Client: The target is a helix-turn-helix domain-containing protein from Bacteroidota.

Target sequence: MSNKPIKINKLRQIIRLYCQGIGTKAINGMVGTSRTTIKKYLRIWHELGISHEAFNAKSDCELSVLFNTPAAKTVNSPRMQELEVLLPDY

Starting antibody Fv: VH: EVQLVESGGGLVQPDGSLRLSCAVSGYSIDGRFHLNWIRQTPGKGLEWVASVVLDILKDYNPSVKGRITISRDGSKNTFYLQMNSLRAEDTAVYYCAKDQDGPGTRALGVWGQGTLVTVSS VL: DIQLTQSPSSLSASVGDRVTITCRASKSLFDYLDDVLNWYQQKPGRAPKLLIYAASNLQSGVPSRFSGSGSGTDFTLTISSLQPEDFATYYCQQHYDGLITFGQGTKVEIK

Predicted structure:
Amino acid sequence: MSNKPIKINKLRQIIRLYCQGIGTKAINGMVGTSRTTIKKYLRIWHELGISHEAFNAKSDCELSVLFNTPAAKTVNSPRMQELEVLLPDY
Amino acid sequence: EVQLVESGGGLVQPDGSLRLSCAVSGYSIDGRFHLNWIRQTPGKGLEWVASVVLDILKDYNPSVKGRITISRDGSKNTFYLQMNSLRAEDTAVYYCAKDQDGPGTRALGVWGQGTLVTVSS
Amino acid sequence: DIQLTQSPSSLSASVGDRVTITCRASKSLFDYLDDVLNWYQQKPGRAPKLLIYAASNLQSGVPSRFSGSGSGTDFTLTISSLQPEDFATYYCQQHYDGLITFGQGTKVEIK
């Protein structure tokens, strides 16, 4: 479910498809991961500001730490709300 | 509320070393966020030095790569900037700054007061 | 590496004037979702303060007389009615592939 750590192979699939321009609804159908979970990890990917190339170069262990370590505080900011709208929902 | 306090600046000889500290309060450094070091001189304005996320994603300005490293101590909630082989051009006020919570813009939302490093002959 | 060039380097204006500062990037700053260009104010003896993020978004607590606009390579910070407390230096900032750069700054002096 949405509060379990994502398997890194699924994370790599999600980022690859997203970087090809595929929307979160279609990724859900292709990968079998909920849209809520997909959007969660896409927000983290955007927060990191990491390129797709640099992301692909990271080990599974490094990605697990980067993506599965929670933020110290939960913050509902205007930018976070903006990302919710900007992420493709098709 | 998040606060950042730099310390460890001072006078150092050329080719010397210095370790700066960035003490974080109101936020755990074991969480996922960018911590950044920015320096400022009257002649060059603001210059980014280095960034880190969880000791995993580390980026350095090419001008300082190989001479500067970031580390942290979770028990003290503090980041460190180790500077080696110091040069006159490294003289600056050094700030630590945290990325704004939640945005994907690398906007620097929280800054410390700065600490002065002087490299003199 | 992306270079940011601000214009003008300095300006003098009266209280109430509209002030416009530009930032030109050597490459487009559109990064998948939006233009990633941020603006800061720095008063003498103080750390910079975030004003605008992602080209046009006003940071919480910043007066509405500040606004940002532009896209791609050309960006503008506007102060609609200059106030005495707006005496400061203004910087634009971007990131590219983990590298952060700042413009050289624009000093705003109040007549």

Consultant: All the structures and binding effects here are computed predictions, not measurements.

Client: Numbering sequentially along the heavy (H:) and light (L:) chains, what does H:Arg32Gly do?

Consultant: The design ranks far lower than the start and has no reliable binding pose. H:Arg32, in CDR-H1, lies against target Ile44 and Leu48, forms a salt bridge with Glu47 and hydrogen bonds to the backbone of Thr69. Its own backbone pairs with that of target Pro70. It thus ties a target helix to a nearby loop. Glycine has neither the reach nor the charge, and may loosen the CDR as well.

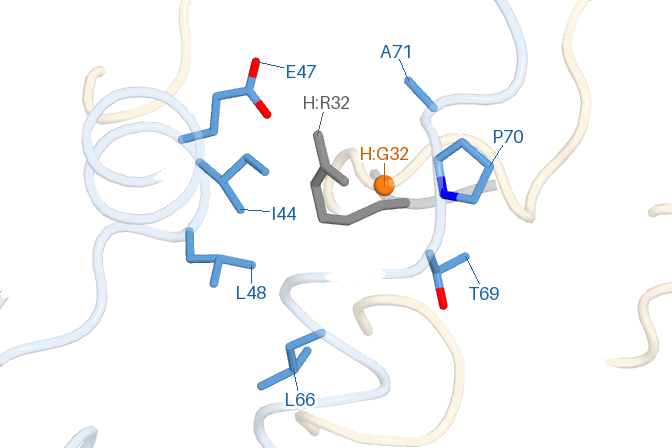
H:Arg32Gly overlaid on the earlier pose near target Ile44, Glu47, Leu48 and Thr69, with the old side chain gray, the new residue orange and the target's residues blue. Each close-up shows one of several predicted models, with close polar atoms joined by dashes; the text counts only contacts that most of the models share.

Client: What about L:Leu33Arg?

Consultant: Predicted affinity decreases, and the pose becomes uncertain. L:Leu33, in CDR-L1, rests against target His46. Arginine replaces a compact, nonpolar group with a long, charged one that is costly to shield from water, which probably suits this spot poorly. The start remains the best design so far.

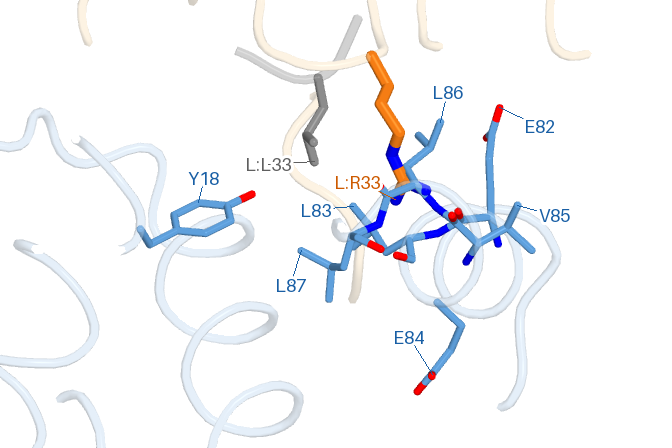
L:Leu33Arg overlaid on the earlier pose, with target Tyr18, Leu83, Leu86 and Leu87.

Client: And H:Ile56Lys + H:Pro103Met?

Consultant: That pair ranks far lower, with no dependable pose. H:Ile56, in CDR-H2, sits on Glu62, Val65 and Leu66 of a target helix. Lysine could in principle pair with the glutamate, but it would also bring charge beside nonpolar side chains. H:Pro103 has no stable target contact at this stage, though proline may help shape CDR-H3. Either mutation could be responsible.

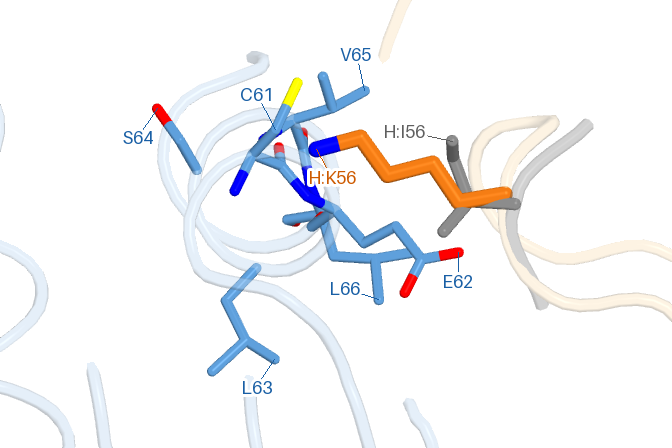
H:Ile56Lys overlaid on the earlier pose, with target Glu62, Val65 and Leu66.

Client: How does H:Arg32Lys + H:Leu57Phe fare?

Consultant: Predicted affinity decreases sharply, and the antibody cannot be placed with confidence. Lysine keeps the positive charge but lacks arginine's broad guanidinium group, so it may struggle to engage target Glu47 and the Thr69 backbone together. H:Leu57, in CDR-H2, nestles against target Leu48 and Ile50, where a rigid ring might not fit. The two effects cannot be separated.

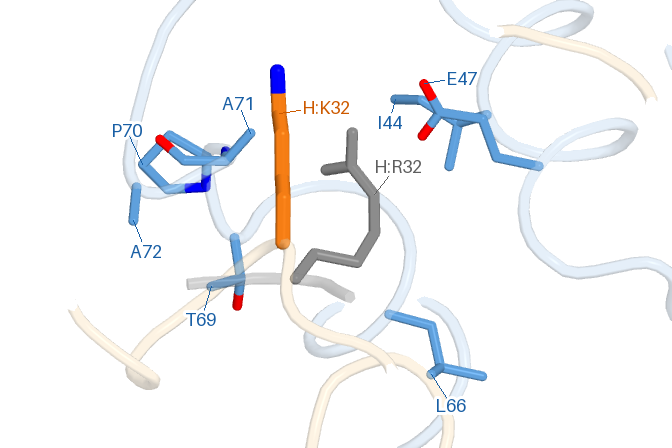
H:Arg32Lys overlaid on the earlier pose, with target Ile44, Glu47, Thr69 and Pro70.

Client: What happens with L:Asp31His?

Consultant: It ranks higher and becomes the best design so far. The aspartate, in CDR-L1, has no consistent contact with the target, and the histidine only grazes target His46. More changes nearby: L:Asp34 gains a hydrogen bond to His46, L:His95 settles against target Gly49, and L:Asp97 adds a hydrogen bond to the backbone of target Ser51. The benefit may be indirect, with the light chain seating better once this negative charge is gone.

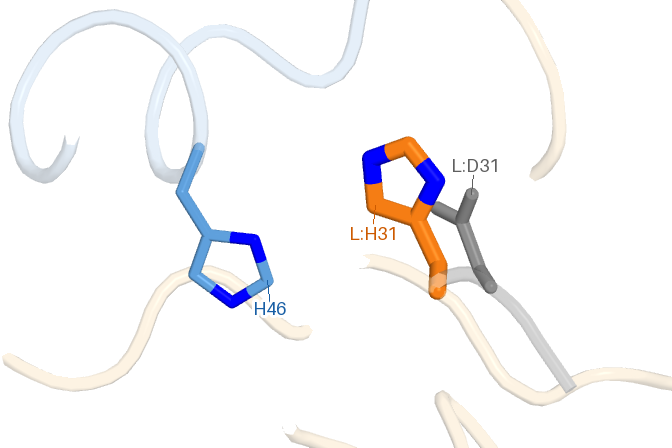
L:Asp31His beside target His46.

Client: Building on that, what does H:Tyr27Trp + H:His34Glu give?

Consultant: A far lower rank, and no trustworthy pose. Both positions are in CDR-H1. H:Tyr27 lies on target Ala72 and hydrogen bonds to its backbone, while H:His34 does both with target Leu48. Tryptophan adds bulk and drops the hydroxyl. Glutamate normally cannot donate a hydrogen bond to a backbone carbonyl, and it puts a charge against a leucine. Either could plausibly disrupt the fit.

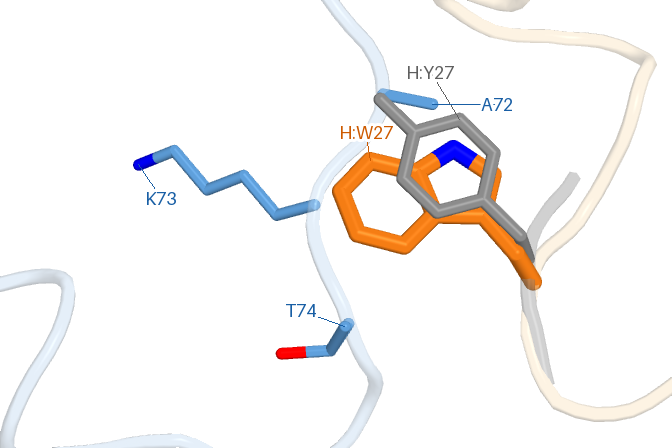
H:Tyr27Trp overlaid on the earlier pose, with target Ala72, Lys73 and Thr74.

Client: Next is H:Ile56Phe + L:Tyr32Trp.

Consultant: This one ranks lower than the best design so far. In CDR-L1, the tryptophan keeps the tyrosine's contact with target Tyr18 and extends to Leu42 and His46. Meanwhile the phenylalanine holds on to target Glu62 and Val65 but loses Leu66, which the isoleucine reaches. A branched side chain may fit that helix better than a flat ring, although the pair leaves the cause open. Touching more of the target does not guarantee a gain.

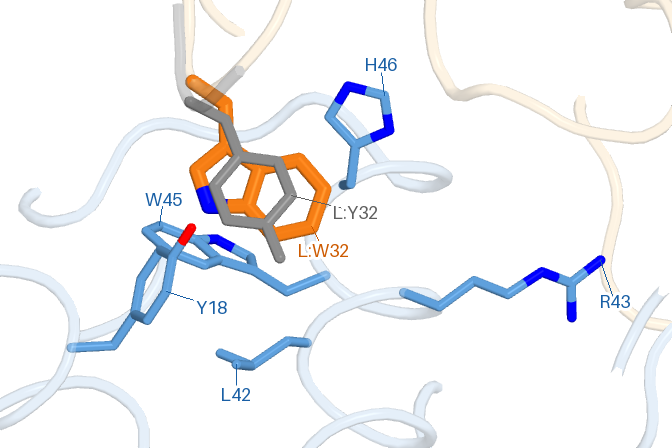
L:Tyr32Trp with target Tyr18, Leu42, Trp45 and His46.

Client: And H:Leu54Phe alone?

Consultant: There is a large decrease in predicted affinity, and no clear pose emerges. H:Leu54, in CDR-H2, fits against target Val65 and Thr69, where a helix gives way to a loop. Phenylalanine is also hydrophobic, so the likely problem is its size and shape.

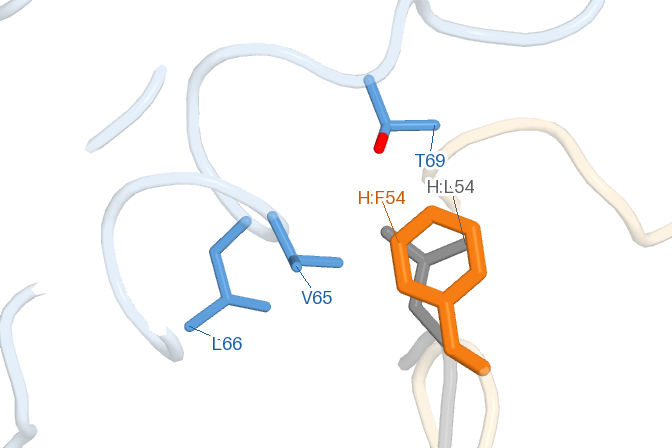
H:Leu54Phe overlaid on the earlier pose, with target Val65, Leu66 and Thr69.

Client: What comes of H:Gly104Val + L:Asp97Gly?

Consultant: The rank is about the same, so neither mutation is kept. In CDR-H3, H:Gly104 brushes target His46 and Glu47, and valine brushes only His46. In CDR-L3, glycine gives up the aspartate's hydrogen bonds to target Ser51, leaving faint contact with it and Gly49. The bond from L:Asp34 to His46 also disappears. These polar contacts may be worth little, since water can satisfy the same groups, unless the valine offsets their loss.

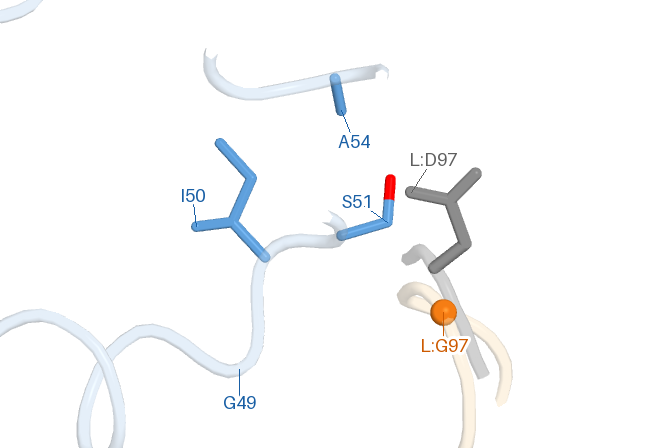
L:Asp97Gly with target Gly49, Ile50 and Ser51.

Client: How about H:Gly31Pro?

Consultant: It ranks far lower and yields no convincing pose. H:Gly31 only skims the target loop from Thr69 to Ala72, but it directly precedes H:Arg32. Proline restricts the backbone, removes an amide hydrogen and adds a ring. It may crowd the target loop or push the arginine out of position.

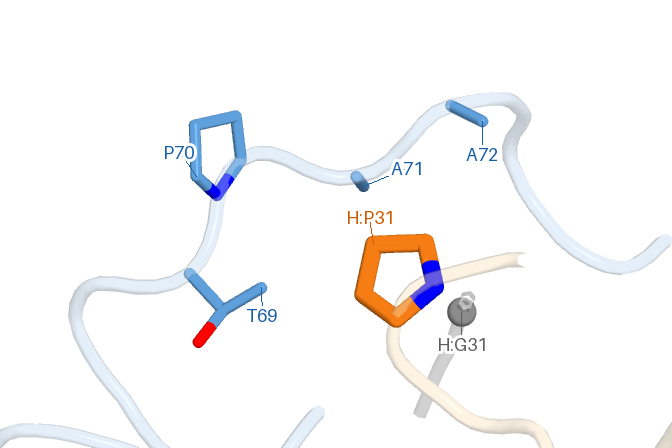
H:Gly31Pro beside target Thr69, Pro70, Ala71 and Ala72.

Client: What is the result for H:Arg32Thr + H:Gly104Asn?

Consultant: Predicted affinity decreases steeply, with the binding pose unresolved. Threonine is short and uncharged, so it cannot replace the salt bridge to target Glu47 and is unlikely to span Ile44, Leu48 and Thr69. Asparagine adds a polar side chain where the glycine barely meets target His46 and Glu47. The arginine is the stronger suspect, given the result for H:Arg32Gly, but the asparagine may contribute.

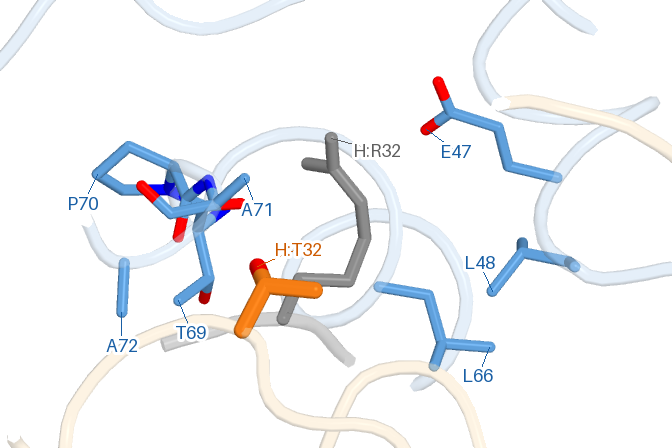
H:Arg32Thr overlaid on the earlier pose, with target Glu47, Leu48, Thr69 and Pro70.

Client: And H:Tyr27Leu + L:Asp97Ala?

Consultant: Predicted affinity increases, and both mutations join L:Asp31His in the best design so far. Leucine still covers target Ala72, without the tyrosine's backbone hydrogen bond. Alanine drops the bonds to target Ser51 and makes no firm contact, and L:Asp34 loses its bond to His46. Elsewhere, H:Leu54 now reaches target Leu66. Better nonpolar packing may outweigh the lost hydrogen bonds, but neither mutation can be credited separately.

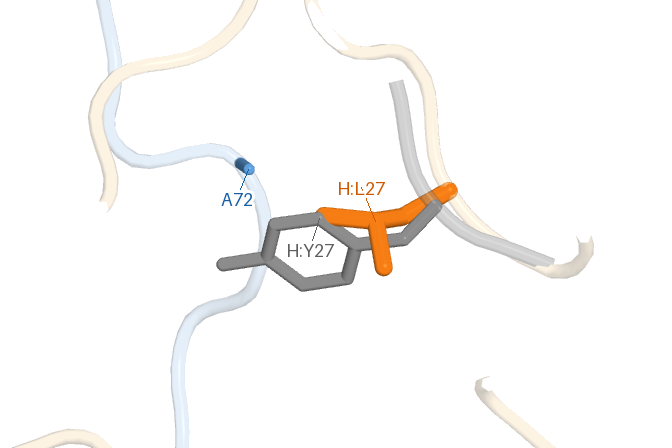
H:Tyr27Leu beside target Ala72, with the old binder overlaid on the new pose.

Client: From there, what does H:Gly26Arg + L:Asp34Phe do?

Consultant: The design ranks higher, so both are carried forward. Neither original residue has a lasting target contact at this point. The arginine, in CDR-H1, just reaches target Thr74, and the phenylalanine, in CDR-L1, lightly touches target Leu83. A nonpolar ring is a more natural neighbor for leucine than a carboxylate is, but such slight contacts do not really explain the gain.

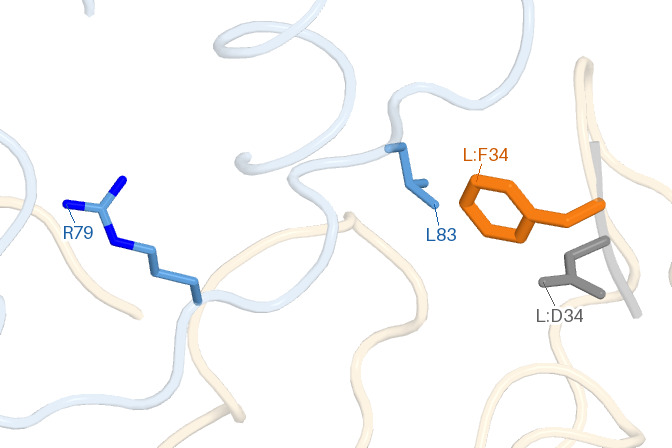
L:Asp34Phe with target Arg79 and Leu83.

Client: What about H:Arg32Met + L:Ala97Leu?

Consultant: It falls far lower in rank, without a credible pose. In the best design so far, H:Arg32 keeps its original contacts and also engages target Ala71 and the backbone of Ala72. Methionine can mimic its nonpolar stem, but not the salt bridge to Glu47 or the side-chain hydrogen bonding. L:Ala97 sits at the fringe of target Gly49 and Ser51, where leucine's bulk could be an additional cost.

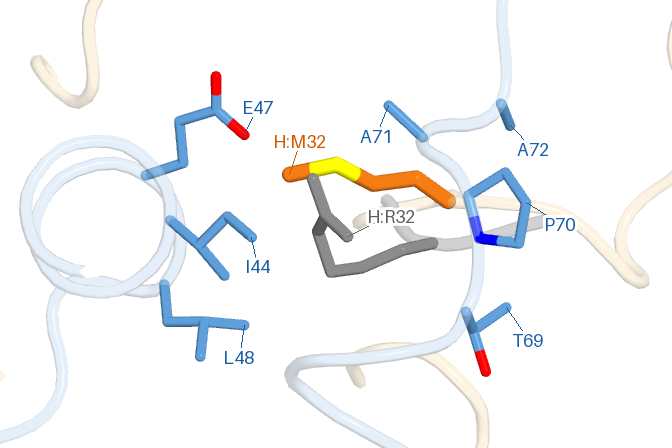
H:Arg32Met overlaid on the earlier pose, with target Ile44, Glu47, Leu48 and Thr69 to Ala72.

Client: And H:Gly102Ala?

Consultant: Predicted affinity is essentially unchanged, and the mutation is not adopted. The glycine, in CDR-H3, has glancing contact with target Glu47 and Met80, while alanine has no steady partner. L:Leu33 also loses its packing on target His46. The extra methyl group seems tolerated but offers no net benefit.

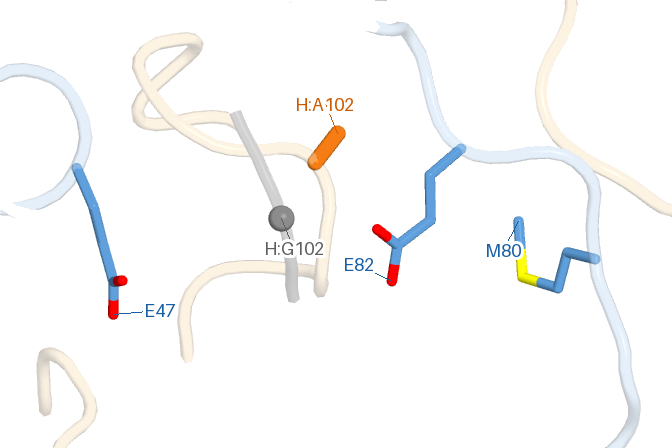
H:Gly102Ala with target Glu47, Met80 and Glu82.

Client: Which design is best overall?

Consultant: The one carrying H:Gly26Arg + H:Tyr27Leu + L:Asp31His + L:Asp34Phe + L:Asp97Ala. It ranks far higher than the start, though its modelled interface is only moderately confident.

Final sequence: VH: EVQLVESGGGLVQPDGSLRLSCAVSRLSIDGRFHLNWIRQTPGKGLEWVASVVLDILKDYNPSVKGRITISRDGSKNTFYLQMNSLRAEDTAVYYCAKDQDGPGTRALGVWGQGTLVTVSS VL: DIQLTQSPSSLSASVGDRVTITCRASKSLFHYLFDVLNWYQQKPGRAPKLLIYAASNLQSGVPSRFSGSGSGTDFTLTISSLQPEDFATYYCQQHYAGLITFGQGTKVEIK

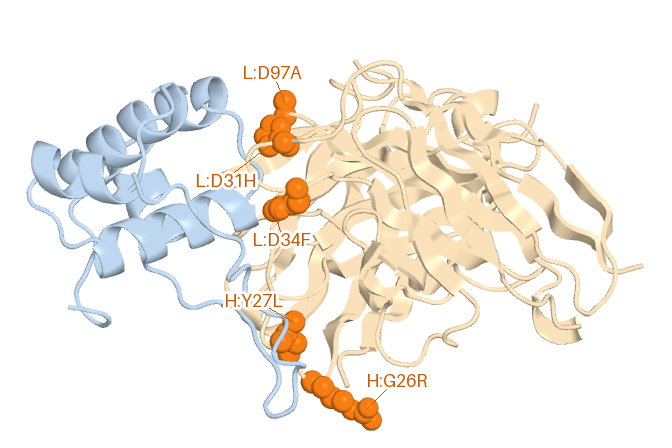
The whole final complex, with the target pale blue, the binder pale orange and the side chains that differ from the start as orange spheres.

Client: So what does this target want from a binder?

Consultant: The predictions favor keeping the heavy-chain core. Arginine at H:32 links target Ile44, Glu47 and Leu48 to the loop from Thr69 to Ala72, and every design replacing it ranks far lower. Nearby, they favor glycine over proline at H:31, and a histidine at H:34 that bonds to the target's Leu48 backbone. Branched aliphatic residues, H:Val53, H:Leu54, H:Ile56 and H:Leu57, cover the nonpolar patch of target Leu48, Ile50, Val65 and Leu66.

Around that core, the favored design has H:Leu27 on target Ala72 and Lys73, H:Pro103 on Met80 and Leu83, L:Tyr32 on Tyr18, Trp45 and His46, and L:Leu33 on His46, Leu86 and Leu87. L:His95 hydrogen bonds to the backbone of target Gly49.

The predictions argue against phenylalanine at H:54 and arginine at L:33. Aromatic or charged replacements at H:34, H:56 and H:57 also look risky, though that evidence comes from paired mutations. Room to improve appears at the edges, where each higher-ranking design replaces a light-chain aspartate, at L:31, L:34 or L:97, with an uncharged residue. Only L:Asp31His shows that benefit on its own.